The starting design is a 71-residue minibinder set against a sulfotransferase-family protein from Paracoccaceae.

Target: MTVILAKQKLSYIPVPKVACTSLKAFFFEVENGFPFRDFRTSGRPWWIHHFYPSIPFADQKLALMEEHTRIAVVRDPVRRLLSCYSNRVMHHKELSEKRAGPALAEADLPCDPDLSTFVQRLPDYCAAVASIWHHAMPMVEYLGRDPQFYTHLYKIEATPDMQADVQRLTGSKAELKRLQTGGPKFGIDRLNAQEIARLKDFYDEDYAIFGAYC

Starting binder: GEEEGRELGRKLLKRMLEIIENERKNSPYPDIFAAALSELQGPDPADFEWVPEGEDDSEYFANFPDFFQDD

Predicted structure:
Amino acid sequence: MTVILAKQKLSYIPVPKVACTSLKAFFFEVENGFPFRDFRTSGRPWWIHHFYPSIPFADQKLALMEEHTRIAVVRDPVRRLLSCYSNRVMHHKELSEKRAGPALAEADLPCDPDLSTFVQRLPDYCAAVASIWHHAMPMVEYLGRDPQFYTHLYKIEATPDMQADVQRLTGSKAELKRLQTGGPKFGIDRLNAQEIARLKDFYDEDYAIFGAYC
Amino acid sequence: GEEEGRELGRKLLKRMLEIIENERKNSPYPDIFAAALSELQGPDPADFEWVPEGEDDSEYFANFPDFFQDD
Repeated sequence: MTVILAKQKLSYIPVPKVACTSLKAFFFEVENGFPFRDFRTSGRPWWIHHFYPSIPFADQKLALMEEHTRIAVVRDPVRRLLSCYSNRVMHHKELSEKRAGPALAEADLPCDPDLSTFVQRLPDYCAAVASIWHHAMPMVEYLGRDPQFYTHLYKIEATPDMQADVQRLTGSKAELKRLQTGGPKFGIDRLNAQEIARLKDFYDEDYAIFGAYC
Repeated sequence: GEEEGRELGRKLLKRMLEIIENERKNSPYPDIFAAALSELQGPDPADFEWVPEGEDDSEYFANFPDFFQDD
């Protein structure tokens, strides 16, 4: 189930690689009055994503959100894909021989692809490795295809405005924290025009539905 | 202080257990949350500890189901 704050009558639908760690932690503090921190029980680690998993729109319990302030944050799909590559492929090594070798061999895909190969073969990597699909899946699969469902829709760069709106609506003093993800930071200049065009085609619904916010 | 840290730890663990139990009963993913609940309850809750500031836990999370790997 997504982030549902029943007392505040507020819902947030998270999207991977759209500040969701920071946003989930923010809404946790809004609801509970104290900050979330990663913890362990007998050496077993736990983090905010165990508390608020990201699920597709088709699996959401929309009846629980009917009278809520409904919030989403969106990000330019090409920049979001760069974040996915940097974090999941480079930092977490999810396409390494160790992590995905048999699945990649079966799909005739190289391990540890460079950015150009990853972009060119993106649909194939998504089909072969579920974690890549989870992080690269178009935003429309998480947010649905009707932007009017959301009472408040923000681009990622406007999350300070989202913070102010939530504080006003709820009386909370919770603040967004900048939480960094692992991996090198790639600018859009790391992609040539053909690669950009390919990604815009892969994310065509995201641009059609949420492009005004990208 | 230490007492505030322990009190926050108890609140967090209690809240986590409530949410995971609710998801186990009501989610379209009951088996994933049943596994998470079992792992959270299995050891003595007194074994709670905060992750040290600045520690990178990303490798520990690499083995969790993709459903929980949202970073």

The binder's first helix lies on an aromatic patch that includes target Phe28, Phe34, Phe39 and Phe51. Its second helix covers target Trp46, a short strand pairs with the backbone at target Arg40, and an acidic tail reaches target Lys17 and Lys24.

All structures and effects on binding here are computed estimates, not measured results. Each mutant is built on the template, the best design so far.

## Mutant 1: N22V, Y29V, D71Q

Binder Asn22 grazes target Met1, Tyr29 contacts target Ile55 and Asp59, and Asp71 meets target Lys17 and Trp47. Against the template, this mutant loses on predicted affinity. No reliable bound arrangement emerges, so contacts cannot explain the loss.

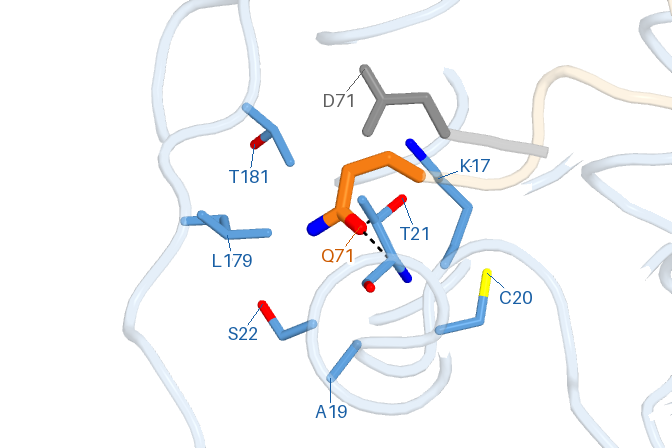
D71Q, with the old side chain gray, the new one orange, and target residues including Lys17 and Thr21 blue. Dashes in these pictures mark polar contacts in a single prediction; the text goes by what most predictions agree on, which may be fewer bonds.

## Mutant 2: G5E

Binder Gly5, in the first helix, has no lasting target contact. The swap is predicted to stabilize binding and enters the template. Glu5 forms a salt bridge with target Arg37, which probably explains the gain, although glutamate also suits a helix better than glycine.

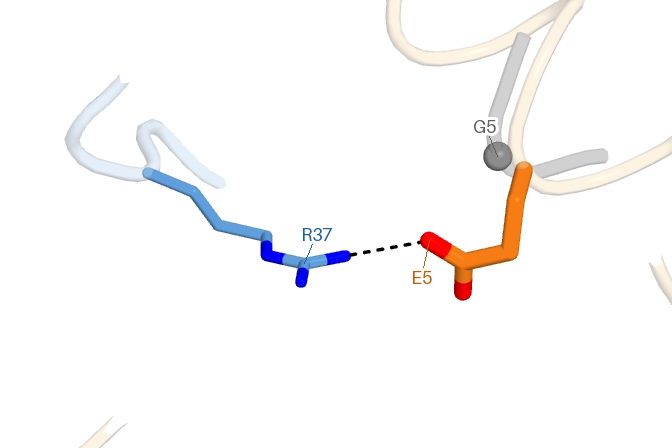
G5E beside target Arg37.

## Mutant 3: E23F

Binder Glu23, further along that helix, rests against target Met1 and hydrogen-bonds to its backbone. In the modelled complex, E23F is an affinity-reducing change. The ring touches target Met1, Thr2 and Pro53, but this packing apparently cannot repay the lost hydrogen bond.

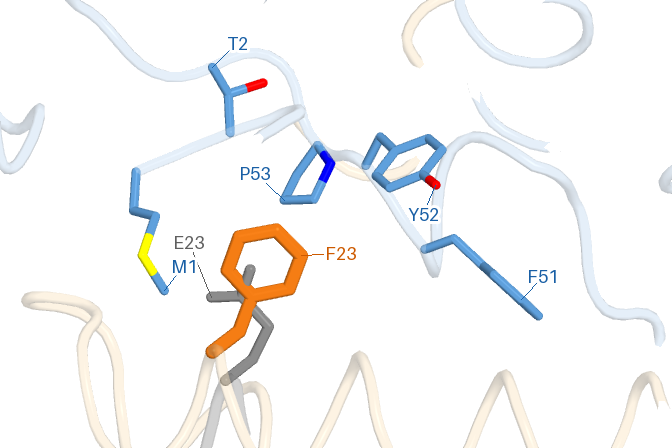
E23F with target Met1, Thr2 and Pro53.

## Mutant 4: I19K, E23N

In the binder's first helix, Ile19 lies against target Phe28, Phe51 and Tyr52, while Glu23 bonds to target Met1. Versus the template, the mutant is predicted to bind tighter, and both swaps are kept. Lys19 still touches target Phe51 and Tyr52, and Asn23 preserves the backbone bond. Lysine may suit a partly polar site, but neither swap is tested alone.

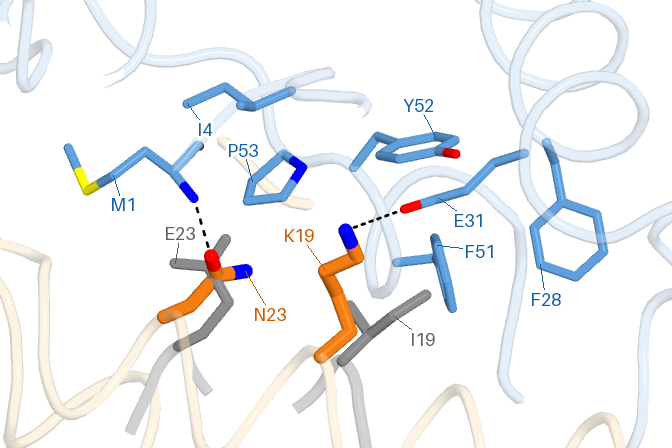
I19K and E23N among target Met1, Glu31, Phe51 and Tyr52.

## Mutant 5: N23H

Binder Asn23 bonds to the backbone of target Met1. N23H is expected to leave the binder about as able to bind, so the template stands. Histidine keeps that bond, adds another to target Phe51's backbone and touches target Pro53, without evident benefit.

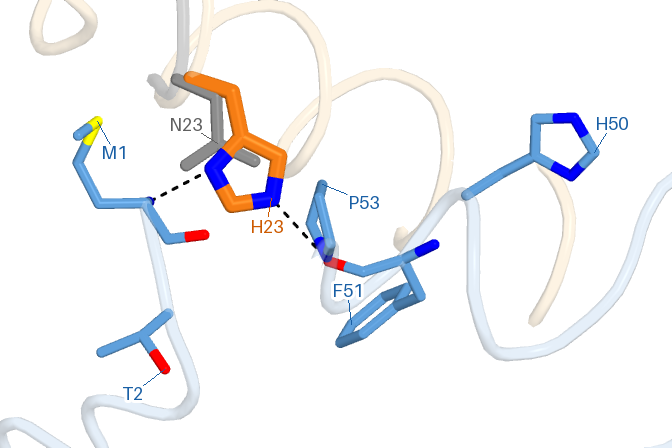
N23H with target Met1, Phe51 and Pro53.

## Mutant 6: L13V

Binder Leu13, in the first helix, only brushes target Phe39 and Thr41. With L13V, binding is expected to decrease relative to the template. Valine contacts target Phe39, but binder Asn23 loses its hydrogen bond. Valine's weaker preference for helices may contribute.

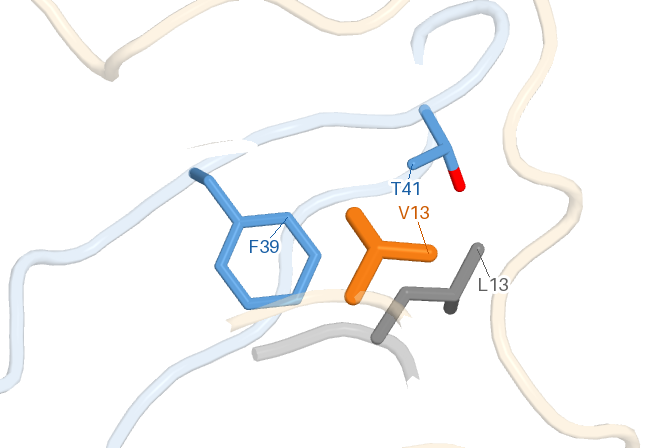
L13V near target Phe39 and Thr41.

## Mutant 7: E5K, S27D, D71S

Binder Glu5 pairs with target Arg37, loop residue Ser27 skims target Met1, and Asp71 engages target Lys17 and Arg88. Against the template, the mutant loses on computed affinity. Asp27 gains a bond to target Met1, but the salt bridges at binder positions 5 and 71 vanish, a plausible shared cause.

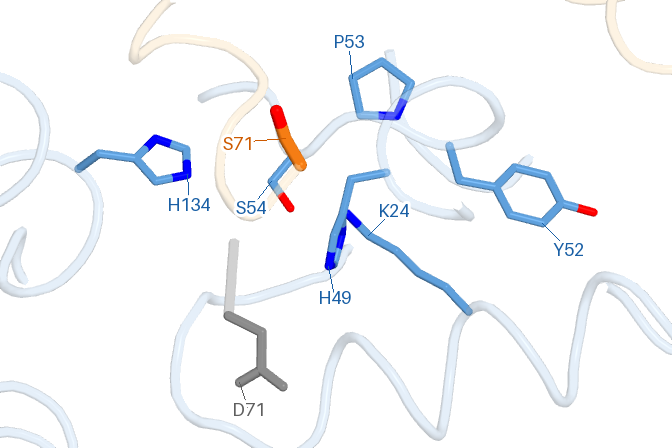
D71S near target His49 and Ser54, with the old binder overlaid on the new pose.

## Mutant 8: F48L

Phe48, on the binder's strand, leans on target Phe39. The predicted verdict is neutral for binding, and Phe48 stays. Leucine reaches the same partner, suggesting that an aromatic ring is dispensable here.

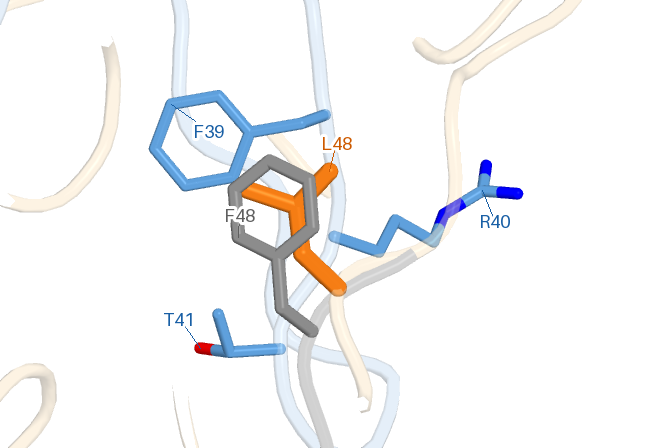
F48L alongside target Phe39, Arg40 and Thr41.

## Mutant 9: Y29S, E39Y, F68Q

Binder Tyr29 bonds to target Asp59, Glu39 in the second helix pairs with target Arg44, and Phe68 in the tail covers target His50 and Pro53. Together, the swaps reduce modelled affinity. The binder shifts: Ser29 loses contact, Tyr39 meets target His50, and Gln68 scarcely reaches target His49. Lost packing and the lost salt bridge may both matter.

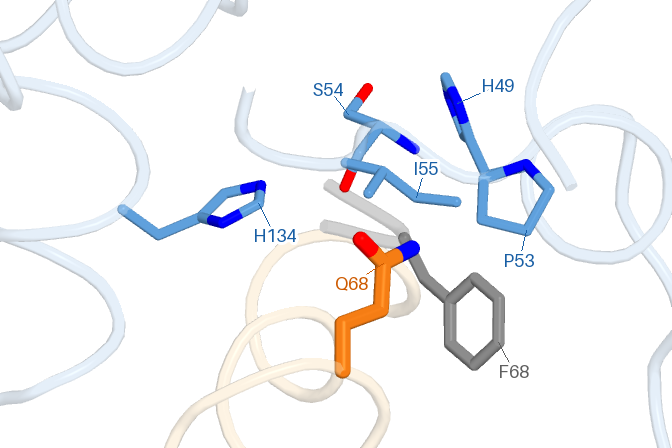
F68Q near target His49 and Pro53, with the old binder overlaid on the new pose.

## Mutant 10: Q69M

Gln69, in the binder's tail, bonds through its backbone to target His135. Mutant and template are predicted to bind about the same, so Gln69 remains. Methionine keeps the bond, which needs no particular side chain.

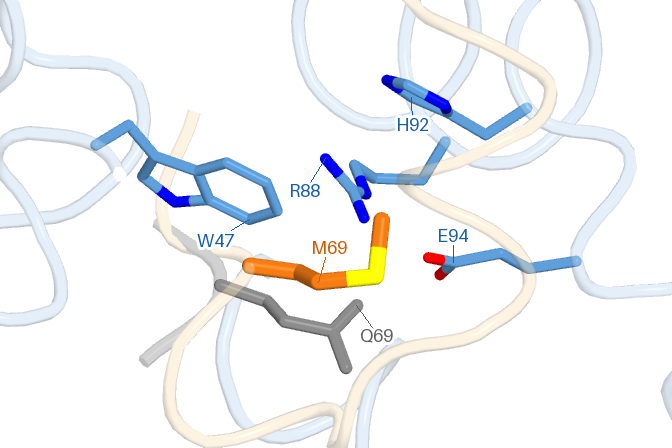
Q69M with target Trp47, Arg88 and His92.

## Mutant 11: N26R, Y60F, D70A

Binder Asn26 touches target Lys61, Tyr60 touches target Pro45, and Asp70 has polar links to target Lys24, Ser54, His134 and His135. The mutant is expected to be about equally able to bind and is not kept. Arg26 moves to target Met1, Phe60 stays on target Pro45, and Ala70 retains only its backbone bond to target His135. The contacts do not explain why so much is lost so cheaply.

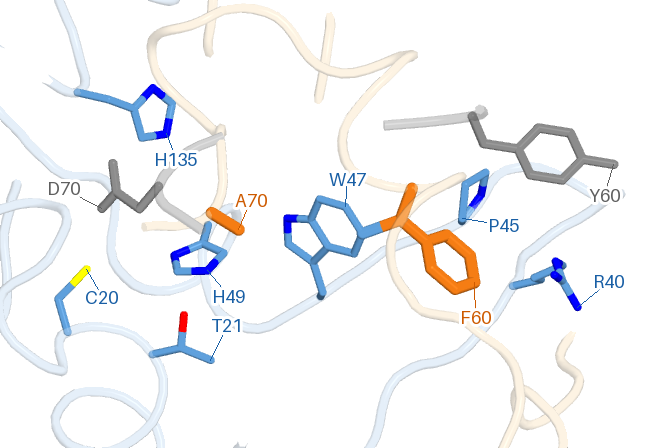
D70A and Y60F among target Cys20, Pro45, His49 and His135.

## Mutant 12: D57I

Asp57, in a binder loop, forms a salt bridge with target Arg40. With D57I, binding is expected to increase, and the swap joins the template. Isoleucine nestles against target Asp38, Pro45 and Trp47. Covering this surface and removing a negative charge near target Asp38 probably outweigh the lost bridge.

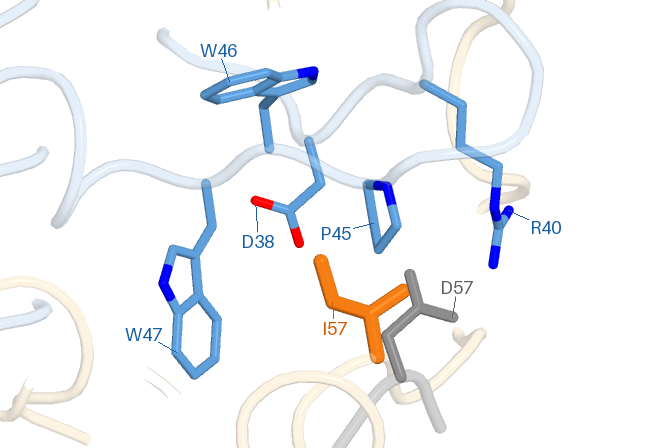
D57I with target Asp38, Arg40, Pro45 and Trp47.

## Mutant 13: F64E

Binder loop residue Phe64 rests on target Arg44. Against the template, F64E wins on predicted affinity and is carried forward. Glutamate forms a salt bridge with that arginine and a hydrogen bond with target His50, apparently matching these polar partners better than a ring does.

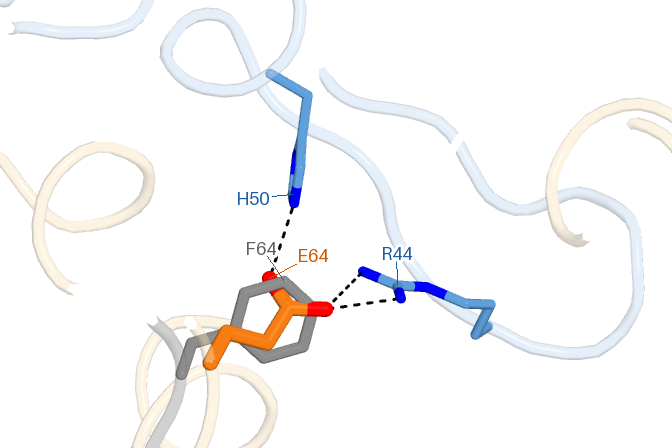
F64E with target Arg44 and His50.

## Mutant 14: N22F, N23H, P43A

Binder Asn22 has no stable partner, Asn23 bonds to target Met1, and loop residue Pro43 grazes target Ser42. The combination is computed to stabilize binding and becomes the template. Phe22 fits against target Met1, Ile4 and Leu64, His23 bonds to the backbones of target Met1 and Phe51, and Ala43 meets target Thr41. Since N23H alone ties earlier, the new hydrophobic packing is a plausible contributor, though it is not isolated.

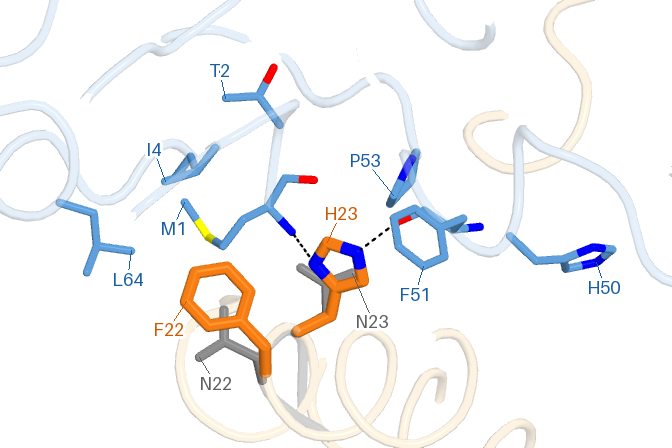
N22F and N23H among target Met1, Ile4, Phe51 and Leu64.

## Mutant 15: F33L, L40D

In the binder's second helix, Phe33 covers target Pro53 and Leu40 covers target Trp46. In the modelled complex, this pair reduces affinity greatly. Neither new residue holds a contact, and binder Ala36 also leaves target Trp46. Lost packing and a charge at a hydrophobic site are likely causes, but their shares are unknown.

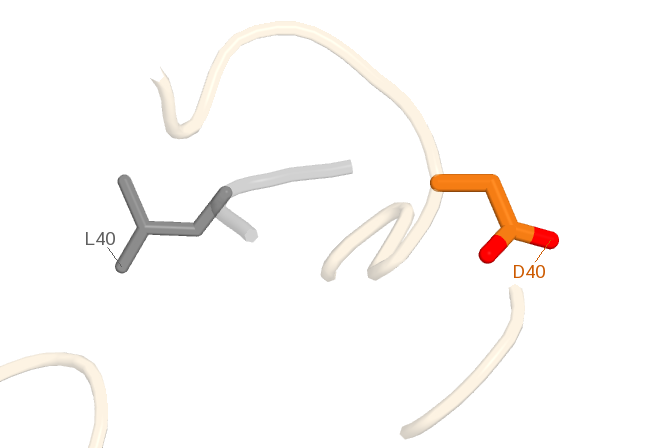
L40D, with the old binder overlaid on the new pose and no target residue close enough to draw.

## Mutant 16: R15M

Arg15, in the binder's first helix, pairs with target Glu31 and contacts target Asn32 and Phe51. Mutant and template are predicted to bind about equally, so Arg15 stays. Methionine lies against target Phe28, Asn32, Phe34 and Phe51, perhaps trading polar bonds for packing of similar worth.

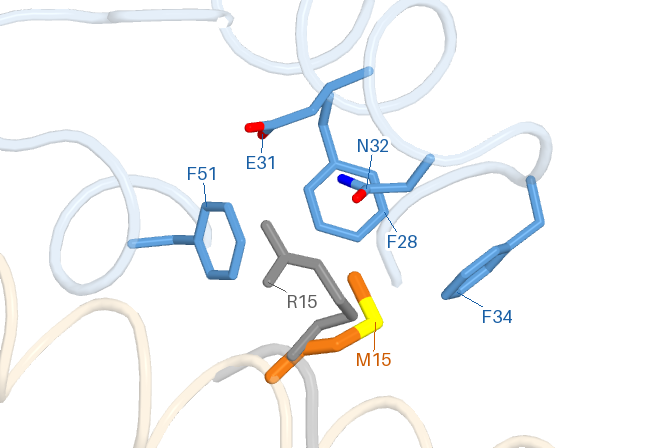
R15M with target Phe28, Glu31, Asn32, Phe34 and Phe51.

## Mutant 17: D71Q

The binder's terminal Asp71 pairs with target Arg88 and also contacts target Lys17, Trp47, His49 and His92. D71Q is expected to leave the binder about as able to bind, and the template is unchanged. Glutamine loses the salt bridge but stays on target Trp47, and its backbone bonds to target Lys17, Arg88 and His135 may compensate.

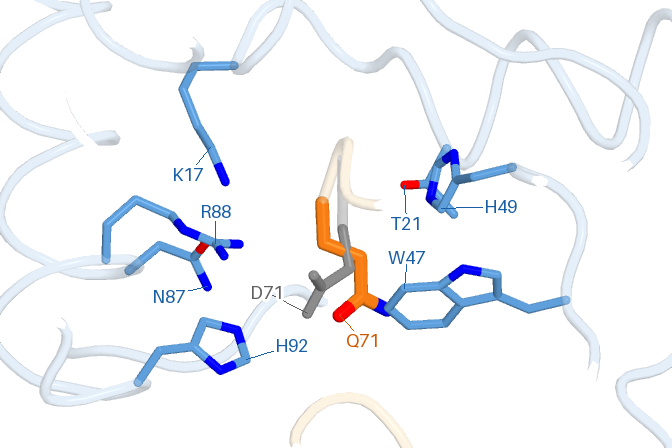
D71Q among target Lys17, Trp47, Arg88 and His92.

## What the target asks of a binder

The best design is mutant 14, which carries G5E, I19K, N22F, N23H, P43A, D57I and F64E. Its predicted binding is far better than that of the start, and its interface is modelled with confidence.

Final binder: GEEEERELGRKLLKRMLEKIEFHRKNSPYPDIFAAALSELQGADPADFEWVPEGEDISEYFANEPDFFQDD

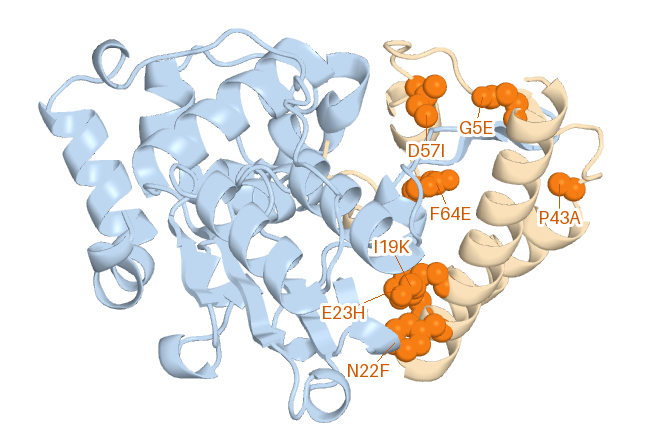
The final complex, with the target pale blue, the binder pale orange and side chains that differ from the start as orange spheres.

The predictions favor a hydrophobic core of contacts: binder Leu8, Leu12 and Met16 on the target's aromatic patch, Phe33 and Phe68 on target Pro53, and Leu40 on target Trp46. They also favor a nonpolar side chain at binder position 57, beside target Pro45 and Trp47. The best design extends the packing with Phe22 near the target's N-terminus.

Around this core, they favor glutamates at binder positions 5 and 64, facing target Arg37 and Arg44, and a side chain at 23 that can hydrogen-bond to the target backbone. Binder positions 15, 48, 69 and 71 tolerate the single swaps tried.

The predictions argue against valine at binder position 13, phenylalanine at 23, and combined swaps that strip away salt bridges or aromatic contacts. Above all, they favor keeping the second helix's large hydrophobic side chains against target Trp46 and Pro53.